# Recognition of a phage head-tail connector protein by a minibinder

The target is a phage gp6-like head-tail connector protein from Paenibacillus, or possibly one domain of it.

Target sequence: MSNDQLEAVKGYLRIDFDDDDVIIDGFISAAKQYLINAGVPDQPDNELYKLVVNMMVSMFYENRNVADKDMKLPTVVMNFITQLSVRVV

Starting binder, a 92-residue minibinder: SDEIIEEIYEEYKDFSYDEILDETFEVFQEIFKLGDEEGLSSENFRELRMVALFPSKESLEKLAKKIKNPELKKALYKIYVFSELLVEKSHQ

Predicted complex (target, then binder):
């Protein structure tokens, strides 16, 4: 299950090597925790949820070597998070 | 171009916030599929991801010049127009 998500995120990022697997796993966990804290529980079968995780991890991965600690999520991601939070089943 | 942007705006300007957000989700799914079909380089695909996440007229026009498929170009313009519409409608 976690391996399937790692491979899906790597596919989204167009990464076919495994050197960053530990870092990407950490970013997936951070994205999921952020979503839980925002009122969005784990929803592995929800396509919007999966896209939001991919978007967040993409942001984290692209900025993995930058010292900026105050990364802001794209507005579209925040809008999707809000939509997910009001549609929680 | 401004003409494509205006055409999309006129088509969707009366959609609700939630309808625009649903359309945005669908276009995001299509953008990556169409990018693969066009065979974009890794660098151009990374640019596609970043333009979709942080749409601006300048970045969109720069990327659009590298794209051959008119469906993918239109999808990028949709992302930009939808981002503008979401801001416009979000004040309620």
């Amino acid at each position: 299950m976690s391996n399937d998500q790692l491979e899906a995120v790597k596919g989204y990022l167009r990464i076919d090597f495994d050197d960053d697997d530990v870092i990407i796993d950490g970013f997936i966990s951070a994205a999921k925790q952020y979503l839980i804290n925002a009122g969005v529980p784990d929803q592995p079968d929800n396509e919007l949820y999966k896209l939001v995780v991919n978007m967040m991890v993409s942001m984290f991965y692209e900025n993995r070597n930058v010292a900026d600690k105050d990364m802001k999520l794209p507005t579209v991601v925040m809008n999707f998070i809000t939509q997910l939070s009001v549609r929680v089943v | 171009s401004d003409e494509i942007i205006e055409e999309i705006y006129e088509e969707y300007k009366d959609f609700s916030y939630d309808e625009i957000l649903d359309e945005t989700f669908e276009v995001f799914q299509e953008i990556f599929k169409l990018g693969d079909e066009e065979g974009l380089s890794s660098e151009n695909f990374r640019e596609l991801r970043m333009v979709a996440l942080f749409p601006s007229k300048e970045s969109l026009e720069k990327l659009a010049k590298k794209i051959k498929n008119p469906e993918l170009k239109k999808a990028l313009y949709k992302i930009y127009v939808f981002s503008e519409l979401l801001v416009e409608k979000s004040h309620q």

The site on the target is mostly helical. It includes nonpolar side chains such as Leu48, Leu51, Met55, Val76 and Phe80, along with polar and charged ones such as Tyr12, Arg14, Glu62, Asn79 and Gln83. The binder meets it mainly with helices 2 and 3.

All structures, and all effects on binding, are computed rather than measured. Each design is made from the best one so far, called the parent, and is compared with it.

## D36W

D36W probably makes a much worse binder, according to the prediction. In the parent, Asp36 on helix 2 forms a salt bridge with target Arg14. Tryptophan lies against the arginine but cannot balance its charge, which may explain the loss. The backbone of binder Leu40 gains a hydrogen bond to Arg14, while binder Leu53 loses contact with target Met59.

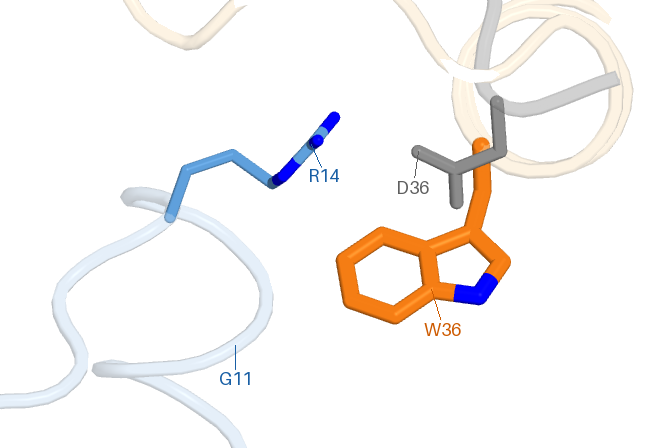
D36W near target Gly11 and Arg14, with the old side chain in gray, the new one in orange and target residues in blue. Only one of the repeated predictions is pictured each time, with dashes for its possible hydrogen bonds; only those that persist from model to model count as bonds in the text.

## L21P

Predicted binding after L21P appears reduced. Leu21, on binder helix 2, rests against target Asn79, Phe80 and Gln83. Proline keeps the contacts with Phe80 and Gln83 but no longer reaches Asn79. It also lacks a backbone amide hydrogen and may strain the helix.

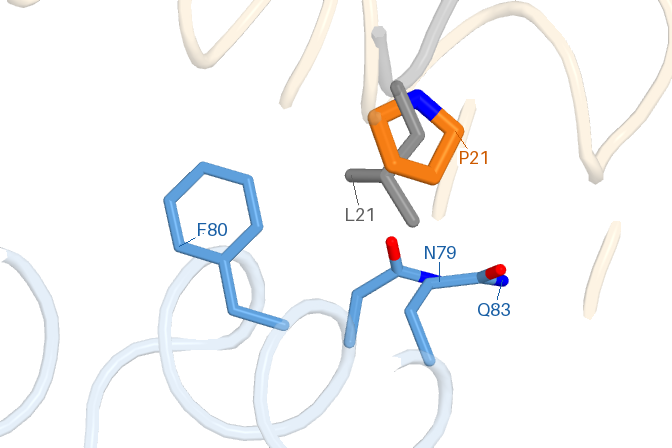
L21P beside target Asn79, Phe80 and Gln83.

## L21S

What L21S does to predicted binding is weaken it greatly. Serine hydrogen-bonds to target Asn79 and Gln83 but gives up the leucine's packing, including that against Phe80. Such polar groups can bond equally well to water, so the new bonds are probably a poor exchange for buried nonpolar surface.

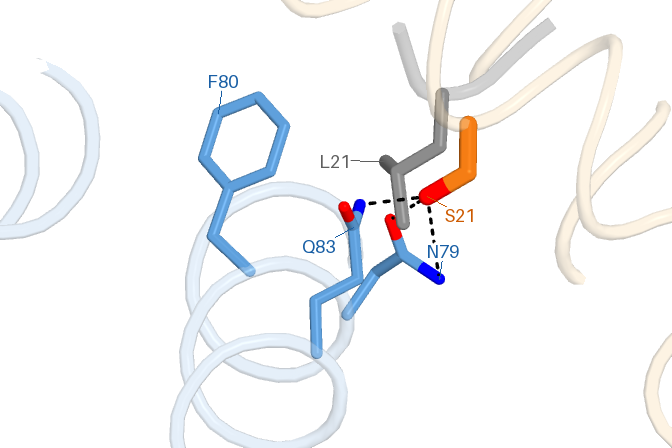
L21S with target Asn79, Phe80 and Gln83.

## F45W

F45W is predicted to give a better binder. Phe45, on binder helix 3, lies against target Arg14. Tryptophan keeps that contact and adds a hydrogen bond to the backbone of target Tyr12, plausibly because its ring supplies a donor that phenylalanine lacks. Nearby, binder Phe32 gains contact with target Leu51, and binder Arg49 loses its bond to the backbone of target Leu13. This design becomes the parent.

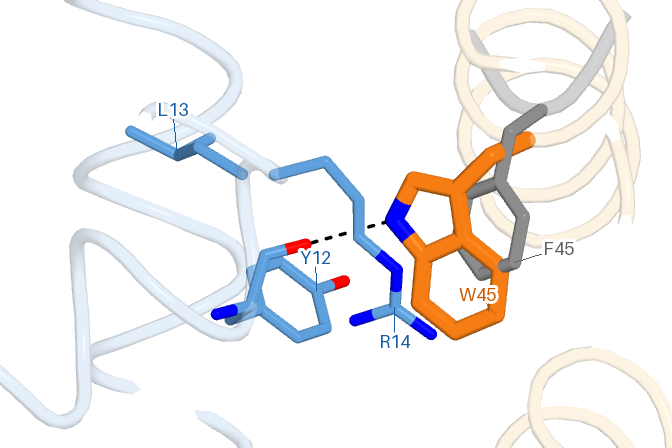
F45W beside target Tyr12, Leu13 and Arg14.

## D36W on the F45W parent

With D36W made in the new parent, computed binding is reduced. Again the salt bridge to target Arg14 gives way to packing, and again the backbone of binder Leu40 bonds to that arginine. A loss in both backgrounds suggests that the charge pair is worth more than its replacements.

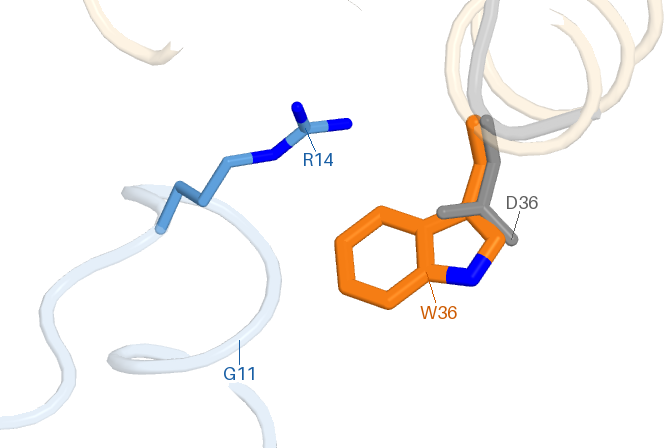
D36W with target Gly11 and Arg14.

## F28V

The modelled effect of F28V is to weaken binding sharply. From binder helix 2, Phe28 spans target Leu51, Met55, Val76 and Phe80. Valine reaches only Leu51, and binder Leu21 also loses touch with Phe80. The replacement is still hydrophobic, but seems too small to cover this broad patch.

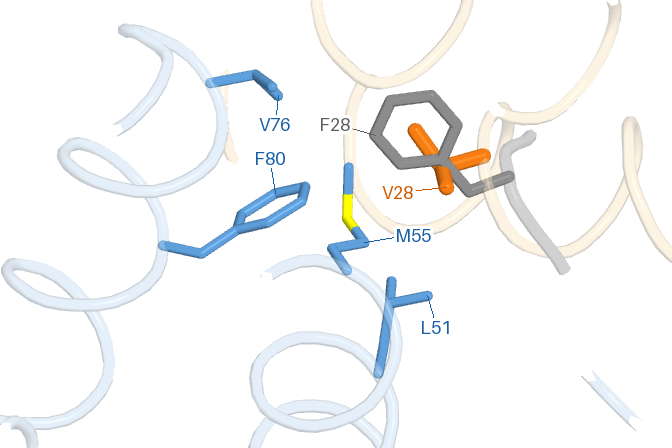
F28V among target Leu51, Met55, Val76 and Phe80.

## F25V

F25V is expected to make a far worse binder. Phe25, a turn away from Phe28 on the binder, contacts target Glu47, Leu48, Leu51 and Phe80, whereas valine retains only Leu48. Binder Gln29 gains a hydrogen bond to Glu47, but binder Tyr17 and Asp22 lose theirs to target Asn79 and Gln83. The ring may help seat this whole stretch of helix.

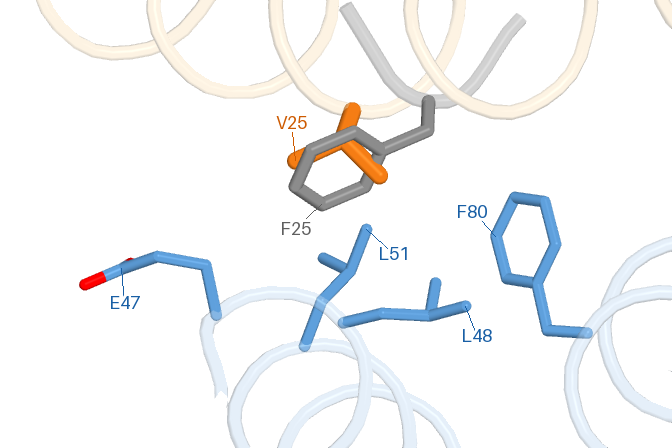
F25V against target Glu47, Leu48, Leu51 and Phe80.

## R46Q

After R46Q, binding to the target is predicted to fall. Arg46, on binder helix 3, lies along target Glu62 and forms a salt bridge with it. Glutamine offers only a neutral hydrogen bond, and binder Met50 also loses contact with Glu62. The carboxylate apparently prefers a positive partner.

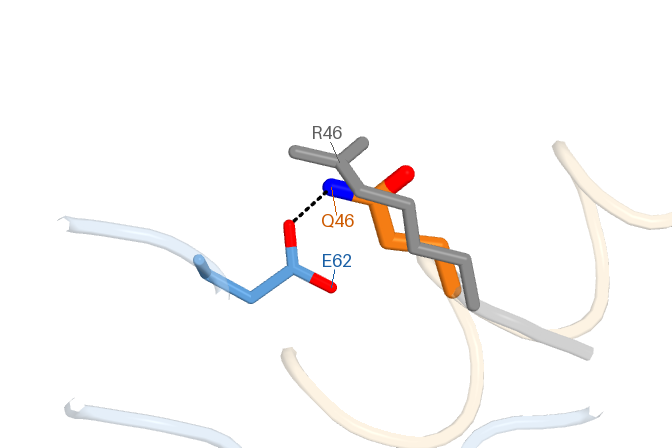
R46Q next to target Glu62.

## W45M

What W45M does in the model is weaken binding. Methionine only grazes target Arg14 and cannot make the tryptophan's hydrogen bond to the backbone of target Tyr12. Binder Arg49 also trades its bond to target Ser58 for one to the Leu13 backbone. A flat ring probably suits the face of Arg14 better than a flexible chain does.

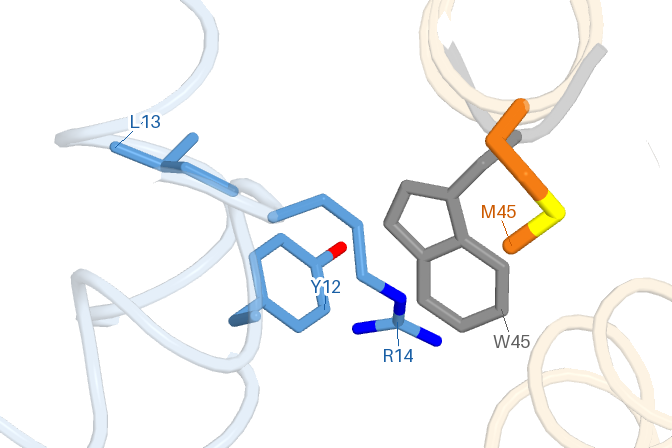
W45M near target Tyr12, Leu13 and Arg14.

## R49G

R49G probably gives a much poorer binder, as modelled. Arg49, on binder helix 3, presses against target Tyr12 and Leu13, hydrogen-bonds to Ser58 and pairs with the charge of Glu62. Glycine makes no lasting contact and may also loosen the helix. A new bond from binder Arg46 to the Leu13 backbone does not appear to compensate.

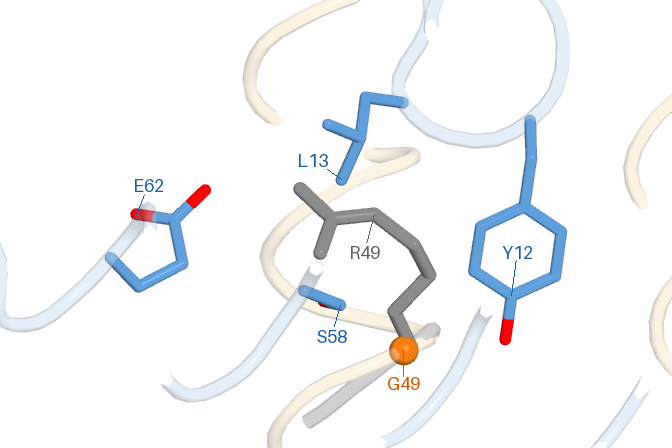
R49G with target Tyr12, Leu13, Ser58 and Glu62.

## R46P

Computed binding after R46P appears lower. Proline still touches target Glu62 but, like glutamine, forms no salt bridge, so the missing charge is a likely common cause. More distant contacts also lapse, including the salt bridge from binder Asp22 to target Arg87, perhaps because proline disturbs the helix.

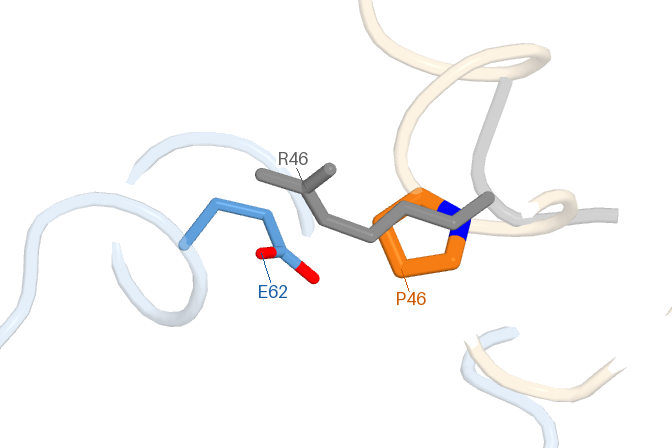
R46P beside target Glu62.

## F32R

The predicted effect of F32R is to strengthen binding. Phe32, on binder helix 2, contacts target Tyr12 and Leu51. Arginine keeps only Tyr12 and brings its positive charge close to that of target Arg14. Binder Arg49 regains its bond to the backbone of target Leu13, while binder Trp45 loses its bond to Tyr12. These contacts do not explain the gain. The design, carrying F45W and F32R, becomes the parent.

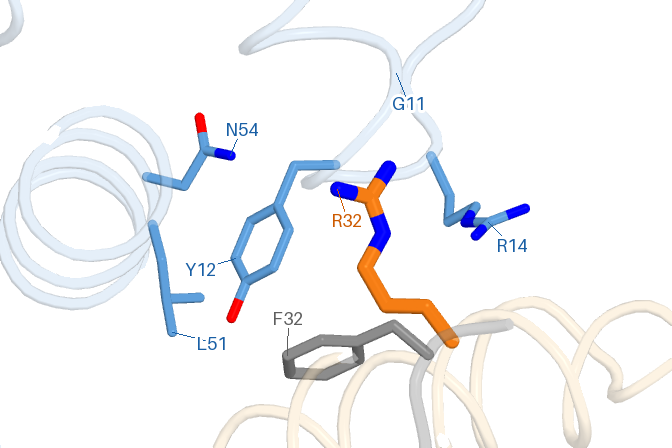
F32R among target Gly11, Tyr12, Arg14, Leu51 and Asn54.

## F54D

F54D probably yields a better binder, by computation. Phe54, in a binder loop, rests on target Pro74, whereas aspartate has no stable partner on the target. The benefit may be indirect. Binder Trp45 now lies against target Tyr12 and recovers its hydrogen bond there, the backbone of binder Leu40 bonds to target Arg14, and binder Arg32 no longer sits close to that like charge. The mutation joins F45W and F32R in the parent.

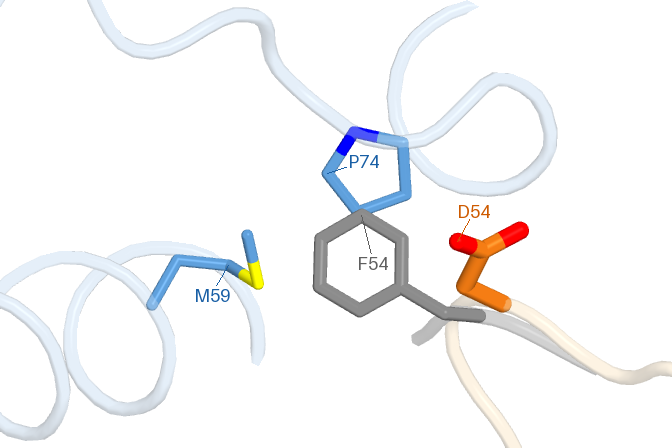
F54D near target Met59 and Pro74.

## M50K

Predicted binding after M50K is about unchanged. Met50, on binder helix 3, touches target Ser58, Met59 and Glu62. Lysine makes no persistent contact, even with the glutamate, so the methionine's packing seems to contribute little. The parent keeps Met50.

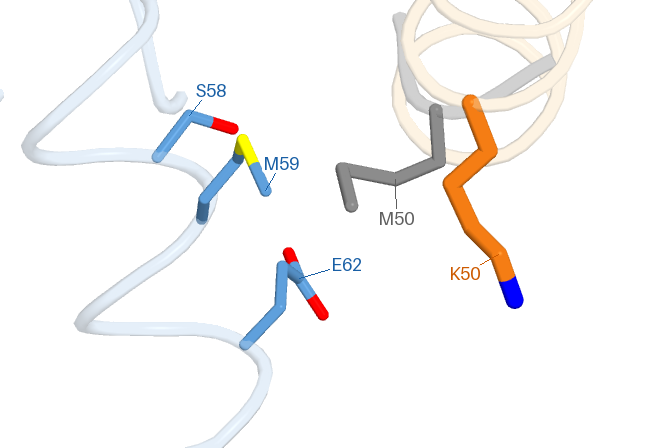
M50K with target Ser58, Met59 and Glu62.

## L21F

What L21F does to computed binding is weaken it. The ring keeps target Phe80 and Gln83 and reaches Leu48, but leaves Asn79. Binder Tyr17 and Asp22 lose their hydrogen bonds to Asn79 and Gln83. Since proline and serine also fare worse, this position seems to need leucine's shape as well as its nonpolar character.

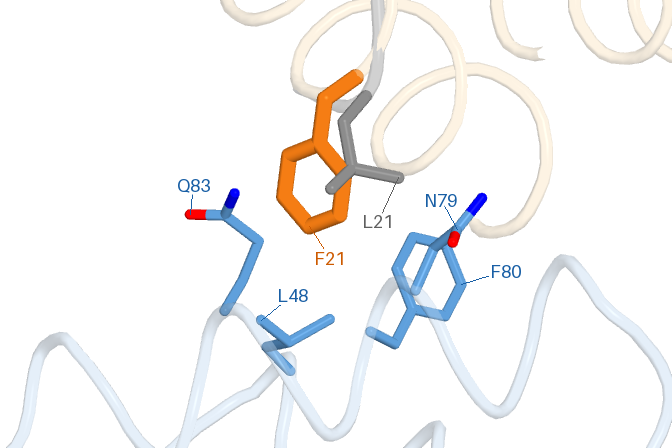
L21F among target Leu48, Asn79, Phe80 and Gln83.

## Y17R

Y17R is probably a neutral mutation, according to the model. Tyr17, on binder helix 2, hydrogen-bonds to target Asn79, and arginine does the same. Either side chain seems able to fill this role, although binder Phe28 loses contact with target Phe80. The mutation is not carried forward.

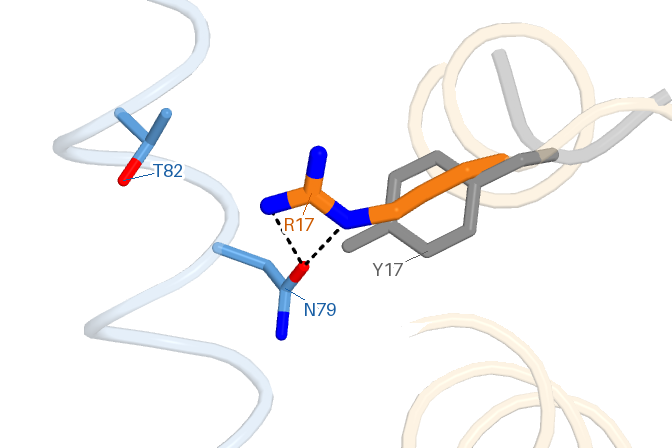
Y17R beside target Asn79 and Thr82.

## T24V

Predicted binding after T24V is greatly reduced. Thr24, on binder helix 2, sits against target Phe80. Valine is nearly the same size, with a methyl in place of the hydroxyl, yet this design cannot be placed reliably on the target. There are thus no dependable contacts to explain the loss.

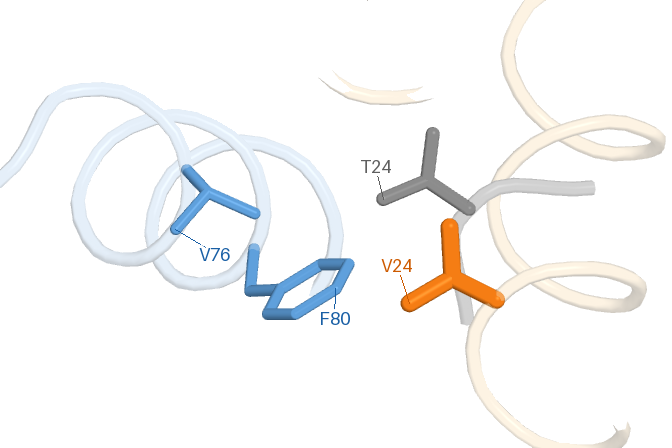
T24V near target Val76 and Phe80.

## F25W

The expected effect of F25W is to weaken binding severely. Tryptophan retains the phenylalanine's contacts with target Glu47, Leu48 and Phe80 but loses Leu51. Valine also loses Leu51, which suggests that phenylalanine fits this spot in a way that neither the smaller nor the larger side chain can match.

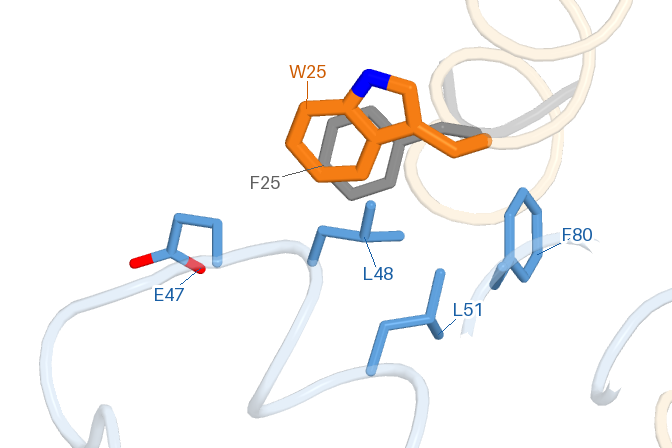
F25W against target Glu47, Leu48, Leu51 and Phe80.

## F32R, F45W and F54D together

The best design carries these three mutations and is predicted to bind far better than the starting binder, with a confidently modelled interface.

Final sequence: SDEIIEEIYEEYKDFSYDEILDETFEVFQEIRKLGDEEGLSSENWRELRMVALDPSKESLEKLAKKIKNPELKKALYKIYVFSELLVEKSHQ

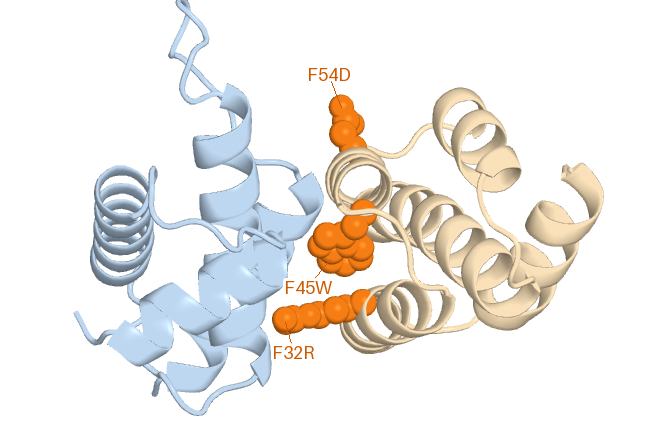
The final complex, with the target in pale blue, the binder in pale orange and the side chains changed by F32R, F45W and F54D as orange spheres.

## What the target wants from a binder

On binder helix 2, the predictions favor closely fitted side chains over the target's nonpolar patch around Leu51 and Phe80: leucine at 21, threonine at 24 and phenylalanine at 25 and 28. Beside that patch they favor complementary charges, with binder Asp36 facing target Arg14, and binder Arg46 and Arg49 facing target Glu62. At binder position 45 they prefer tryptophan, which can both cover Arg14 and donate a hydrogen bond to the target backbone. Arginine at 32 and aspartate at 54 are also favored, for less evident reasons, while position 17 tolerates arginine and position 50 tolerates lysine.

The predictions argue against shrinking binder Phe25 or Phe28, enlarging Leu21 or Phe25, and trading nonpolar packing for hydrogen bonds. They also disfavor breaking the salt bridges to target Arg14 and Glu62, or replacing helical contact residues with proline or glycine.